Shaping a nanobody against methylglyoxal synthase

The surface this nanobody covers on methylglyoxal synthase from Pseudoalteromonas translucida is largely helical, with hydrophobic side chains lying among lysines and threonines. Every structure and every verdict on binding here is computed, not measured.

The target sequence: MDQKIQSLPAKKNIALVAHDGKKAALKLWCIKHLNALSEHTLYATGTTGHLINKTTGLDVIQLLSGPMGGDQQLGAKIAEHEIHMLVFFWDPLASQPHDPDVKALLRLAAVWNIPVACNEVSADMLLSSPLMNVELERTLPDYEKYLATRQIDI

The starting nanobody: EVQLVESGGGLVQAGGSLRLSCAASGFTDHIPDMGWYRQAPGKQRVVVASIESENLPVYPDSVKGRFTISRDNAKNTVYLQMNSLKPEDTAVYYCAKWEDDDGLEDHWGQGTQVTVSS

Numbering runs sequentially along each chain, with no antibody scheme. At the outset, the binder's framework residues Val46, Val47 and Pro60, with Val58 in CDR2, cover a patch around target Leu28, Ile31 and Leu34. Binder Tyr37 and Trp98 rest on target Thr55. Each step alters the baseline, the best design so far.

What do P32Y in CDR1 and L104A in CDR3 do, when neither old residue has a steady target contact? Predicted binding is probably reduced, and the baseline stays. Neither replacement finds a partner. Binder Asp100 gains a salt bridge to target Lys27, so the contacts do not explain a decline.

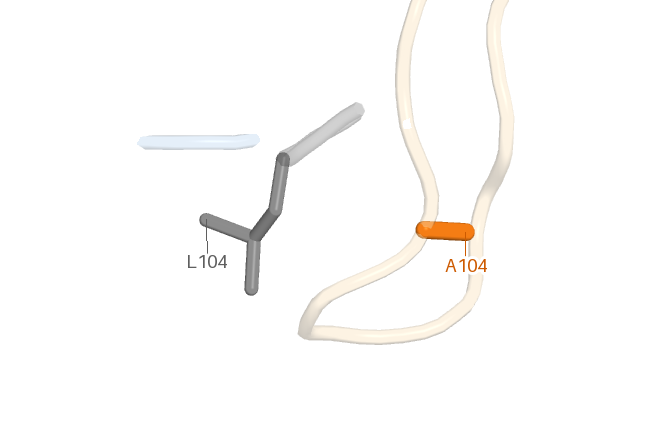
L104A, with the old binder overlaid on the new pose and no target residue near enough to draw; close-ups show old side chains gray, new ones orange and target residues blue. In every panel, a dashed line is a polar contact in that particular model; the discussion ignores those that don't recur across predictions.

What if E52L removes a CDR2 salt bridge to target Lys27, while I31D, G103L and L104G alter positions without lasting contacts? Predicted binding is essentially unchanged, and nothing is kept. Leu52 grazes target Leu28 and Lys32. The pose shifts, and new hydrogen bonds from binder Gln44 to target Asn53 may offset packing lost by binder Val46 and Val47.

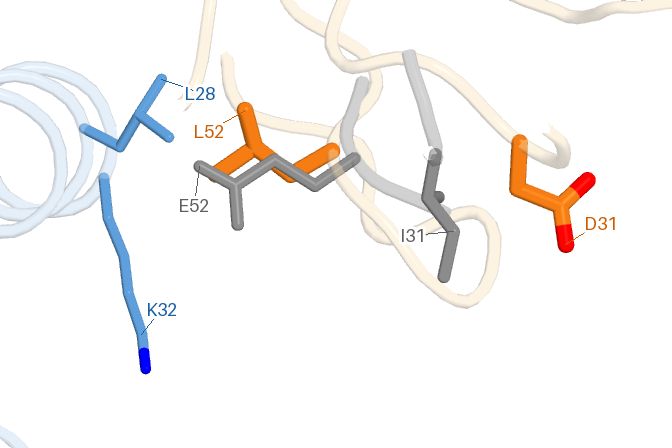
E52L and I31D with target Leu28 and Lys32, the old binder overlaid on the new pose.

Suppose E52W alone trades that salt bridge for a large aromatic ring: what follows? Predicted binding is again about unchanged, so glutamate stays. Trp52 lies against target Lys27 and Leu28, suggesting that nonpolar packing can stand in for the charge pair.

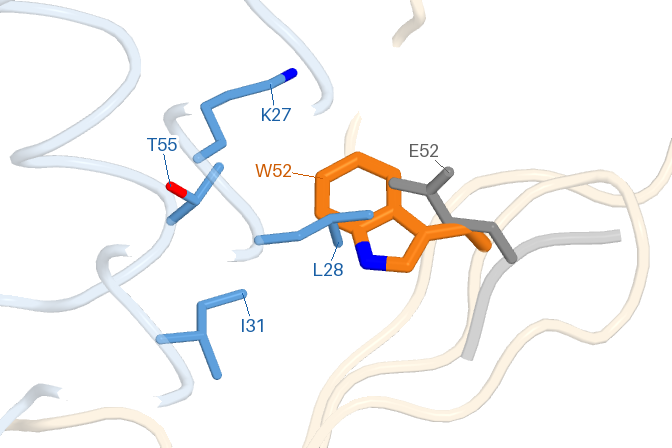
E52W with target Lys27, Leu28, Ile31 and Thr55.

How about G103L with L104A, at neighboring CDR3 positions with no regular hold on the target? The pair reduces predicted binding and is dropped. No reliable pose emerges. Lost glycine flexibility could matter, but the two changes cannot be separated.

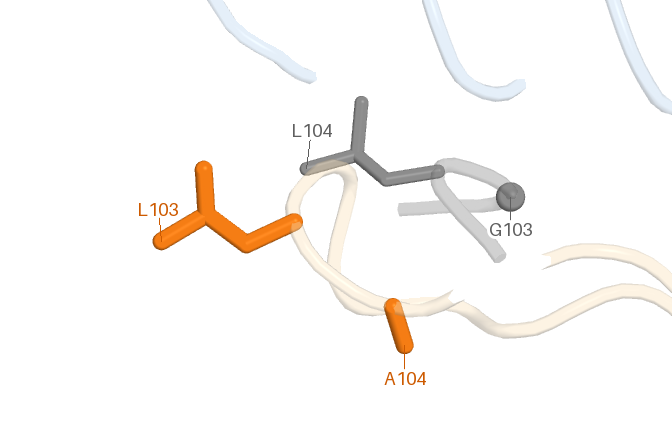
L104A and G103L, the old binder overlaid on the new pose, with no target residue in range.

Binder Tyr59 only brushes target Ile31 and Lys32, so what does Y59D do? Predicted binding is greatly reduced, and tyrosine stays. The complex can no longer be modelled with confidence. The ring may support the segment carrying binder Val58, Pro60 and Asp61, a job poorly suited to a small, charged residue.

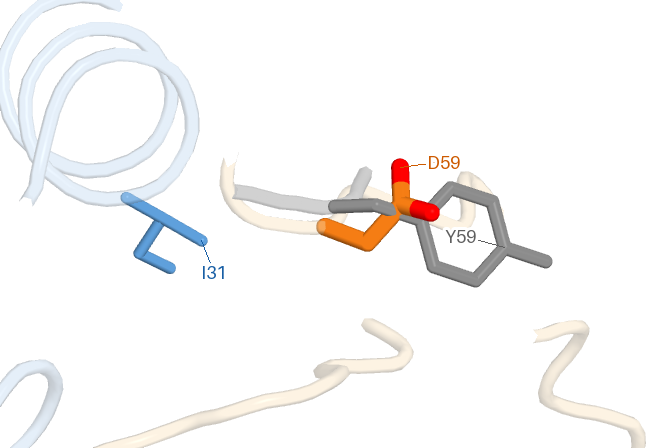
Y59D with target Ile31.

What happens when D33E, E52L, G103L and D106N come together? Beforehand, Asp33 skims target Lys27, Glu52 pairs with that lysine, Gly103 has no steady partner, and Asp106 skims target Lys54. Predicted binding is improved, and all four enter the baseline. Glu33 takes over the salt bridge, Leu52 meets target Leu28, and Leu103 lightly touches target Thr47 and His50. Asn106 lies against target Lys54 and hydrogen-bonds to its backbone. Keeping the charge pair while adding contacts plausibly helps, though this step isolates no single change.

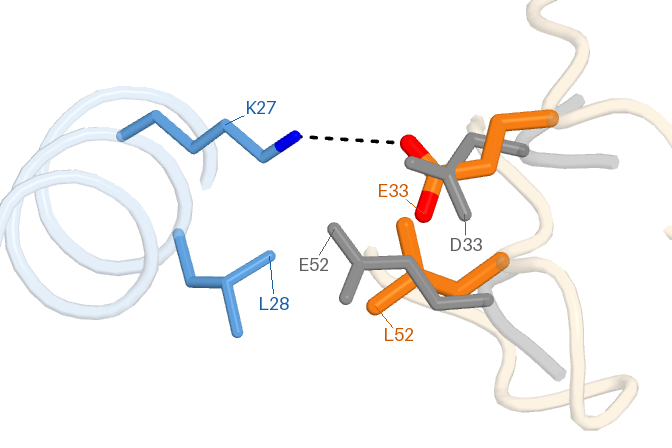
E52L and D33E with target Lys27 and Leu28.

Where do L52Y, V58W, W98S and D101E lead? Leu52 contacts target Leu28, Val58 target Leu28 and Ile31, and Trp98 target Thr55, while Asp101 makes a backbone hydrogen bond to target Lys54. Predicted binding is sharply reduced, and the set is discarded. With no dependable pose, crowding by two new aromatic rings is only a guess.

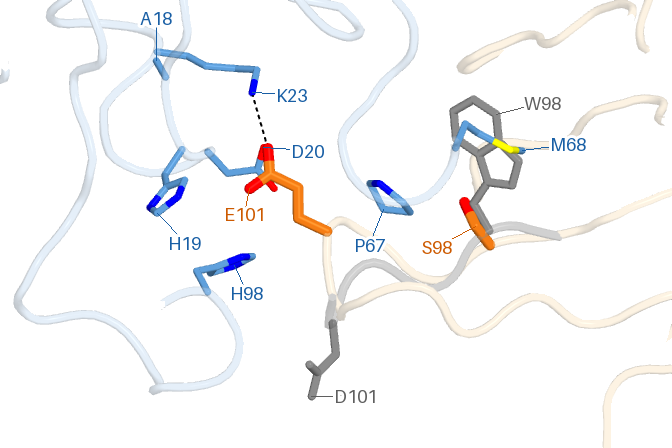
D101E and W98S with target Ala18, His19, Asp20, Lys23, Pro67, Met68 and His98, the old binder overlaid on the new pose.

What of N55G and L56Y, at CDR2 positions lacking steady target contacts? They reduce predicted binding greatly and are dropped. Neither new residue engages the target, yet binder Glu99 loses its backbone hydrogen bond to target Lys54 as other CDR3 packing appears. The effect is presumably indirect.

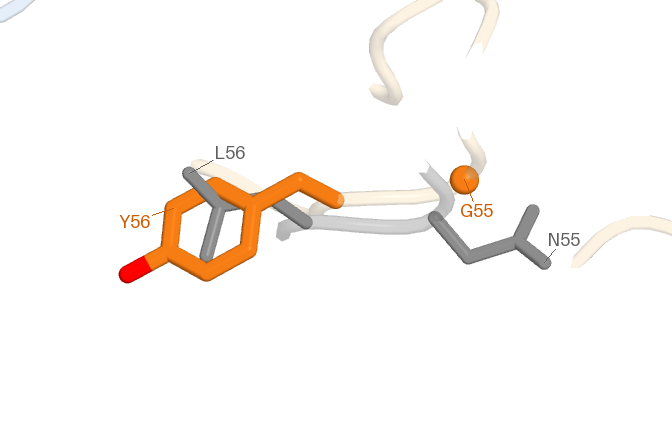
L56Y and N55G, with no target residue close enough to show.

Binder Asn106 rests on target Lys54 and bonds to its backbone; how does N106Y fare? Predicted binding is heavily reduced, so asparagine remains. The pose becomes uncertain, perhaps because a bulky ring cannot reproduce the compact amide's hydrogen bond.

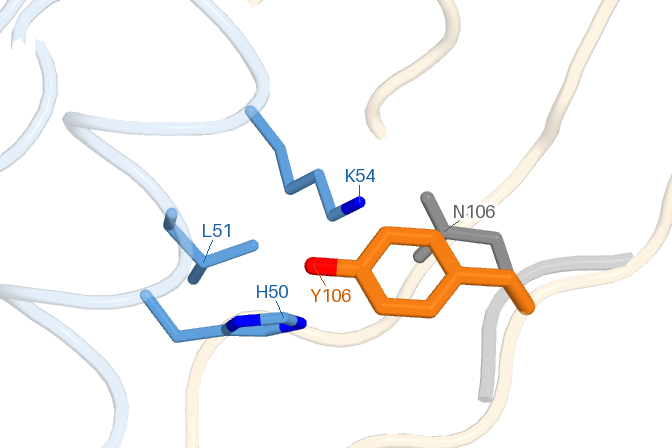
N106Y with target His50, Leu51 and Lys54, the old binder overlaid on the new pose.

What comes of V58S and D102Q, when Val58 covers target Leu28 and Ile31 and Asp102 has a backbone hydrogen bond to target His50? The reduction in predicted binding is large, and neither is kept. No trustworthy pose remains. Polar serine probably suits the hydrophobic patch badly, although glutamine may contribute.

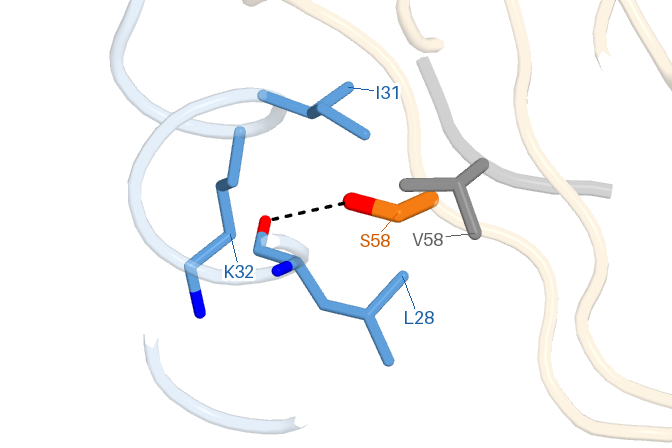
V58S with target Leu28, Ile31 and Lys32.

E33D keeps the charge facing target Lys27 but shortens the salt-bridging side chain by one carbon; with what result? Predicted binding is strongly reduced, and Glu33 stays. The binder cannot be placed reliably. Glutamate's reach seems necessary here, where position 52 offers no second acid.

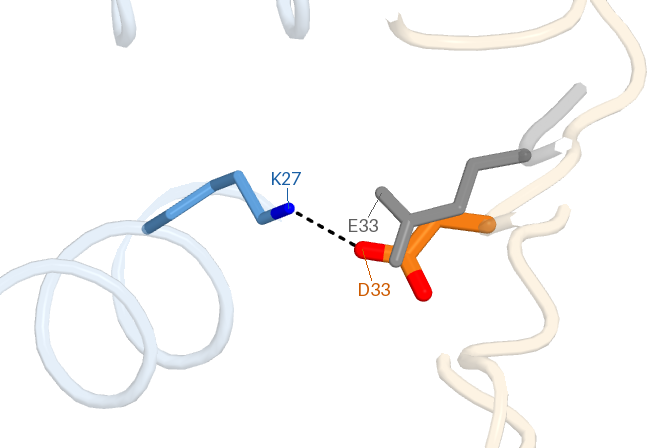
E33D with target Lys27.

What does W98L do, replacing the CDR3 ring that lies on target Thr55? Predicted binding is greatly improved, giving a new baseline. Leu98 rests on the same threonine, so the contacts alone do not explain the gain. A smaller hydrophobic side chain may simply fit more comfortably.

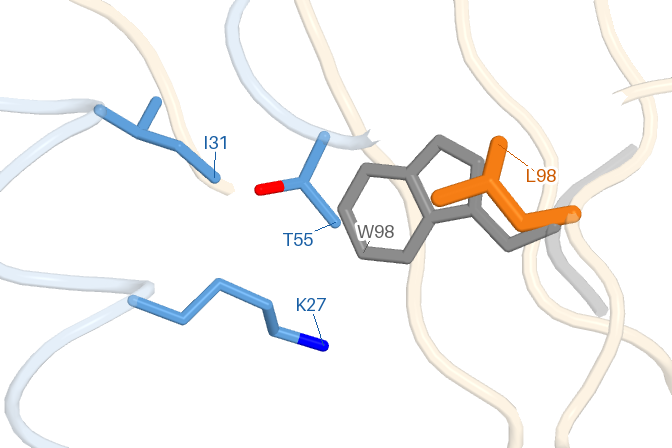
W98L with target Lys27, Ile31 and Thr55.

How do D29F, H30S, L104A and E105P play out? Of the old residues, only Leu104 has a steady contact, a backbone hydrogen bond to target Lys54. Predicted binding is roughly unchanged, and the baseline holds. Ala104 loses that bond, while Pro105 settles against target Lys54 and Thr55. New CDR3 contacts may balance packing lost on target Leu28 and Leu34.

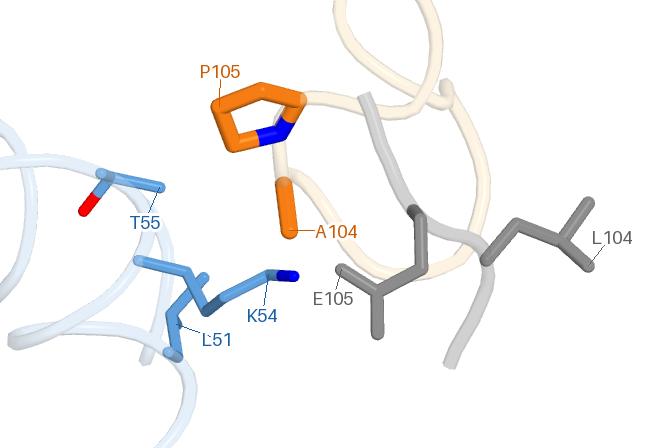
L104A and E105P with target Leu51, Lys54 and Thr55, the old binder overlaid on the new pose.

Binder Leu52 now only grazes target Lys27 and Leu28, so what if L52E restores the acid? This leaves predicted binding about unchanged, and leucine is retained. Glu52 pairs with target Lys27 again, while binder Gln44 loses a hydrogen bond to target Asp59. A second acid may add little beside Glu33.

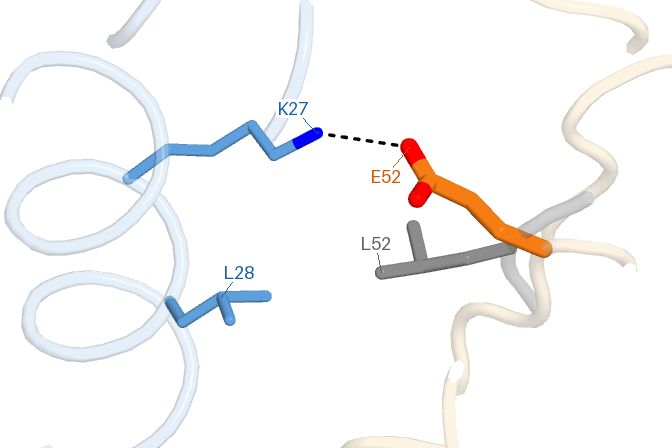
L52E with target Lys27 and Leu28.

What about N55G, at a position without steady contact, plus L104A, where leucine has a backbone bond to target Lys54? Predicted binding is slightly improved, and both are carried forward. Gly55 stays unengaged and Ala104 keeps the bond. Binder Asp102 gains a salt bridge to target Lys23, and Leu103 meets target His50, suggesting a subtle loop adjustment. Both changes appeared earlier in losing pairs, so context evidently matters.

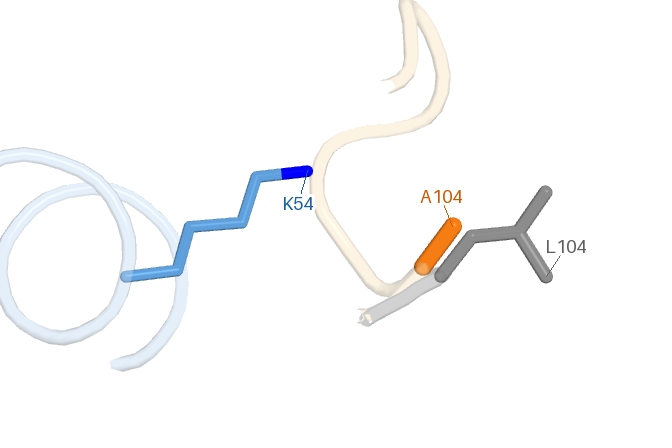
L104A with target Lys54.

What follows from S53P, D100E, A104K and E105D? Ser53 and Asp100 lack steady partners, Ala104 has its backbone bond to target Lys54, and Glu105 brushes target His50. Predicted binding is effectively unchanged, and none is adopted. The replacements behave like their predecessors, as might be expected where the main contact uses backbone. The salt bridge to target Lys23 disappears at little apparent cost.

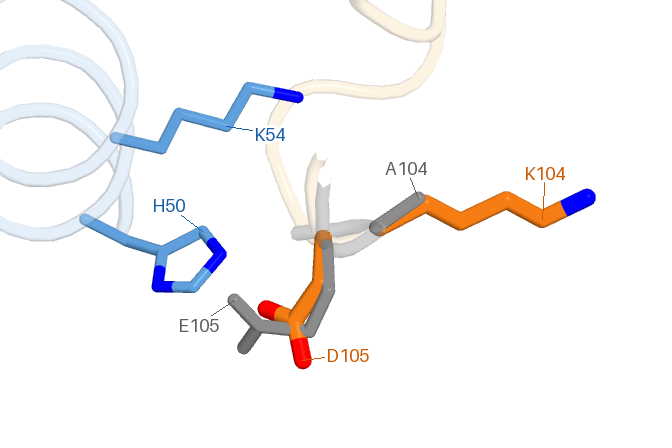
A104K and E105D with target His50 and Lys54.

Binder Asp102 pairs with target Lys23 and lies on target Leu51; what does D102V bring? Predicted binding comes out about unchanged, so aspartate stays. Val102 nestles against target Thr47, His50 and Leu51, with a backbone hydrogen bond to the histidine. These contacts probably compensate for the lost charge pair.

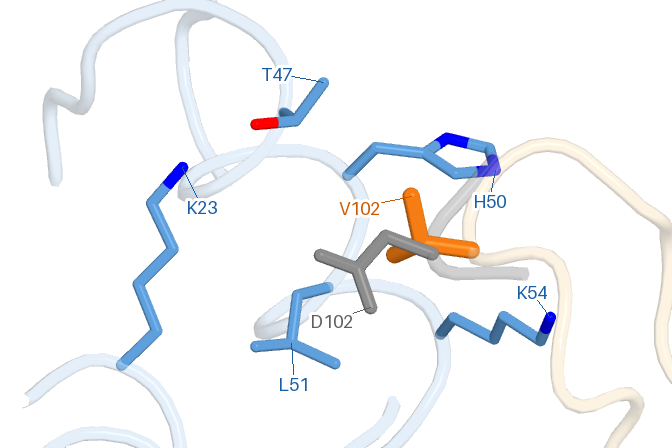
D102V with target Lys23, Thr47, His50, Leu51 and Lys54.

The best design carries D33E, E52L, N55G, W98L, G103L, L104A and D106N. Its interface is modelled with confidence, and predicted binding is greatly improved over the start.

Its sequence: EVQLVESGGGLVQAGGSLRLSCAASGFTDHIPEMGWYRQAPGKQRVVVASILSEGLPVYPDSVKGRFTISRDNAKNTVYLQMNSLKPEDTAVYYCAKLEDDDLAENHWGQGTQVTVSS

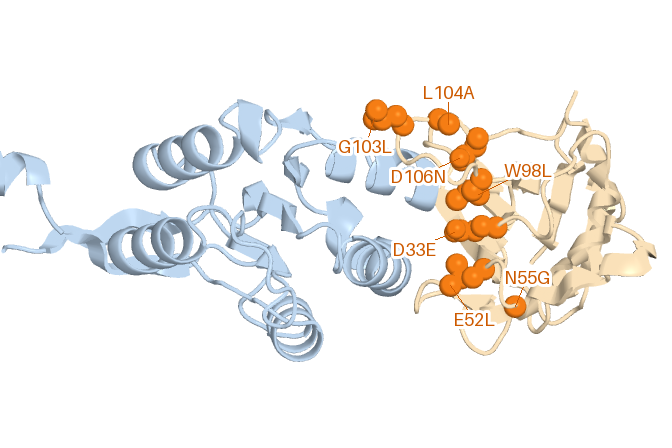
The final complex, target pale blue and binder pale orange, with side chains that differ from the start as orange spheres.

So what does this target want? The predictions favor hydrophobic binder residues at 46, 47, 58 and 60 over target Leu28, Ile31 and Leu34, with binder Tyr37 on target Thr55. Single changes support glutamate at 33 to reach target Lys27, leucine over tryptophan at 98, and asparagine over tyrosine at 106, where CDR3 gathers backbone hydrogen bonds around target Lys54. Binder positions 52 and 102 accept either an acid or a hydrophobic side chain. The predictions argue against shortening Glu33 or replacing Tyr59 with aspartate and, less certainly because other changes came along, against serine or tryptophan at 58 and tyrosine at 56.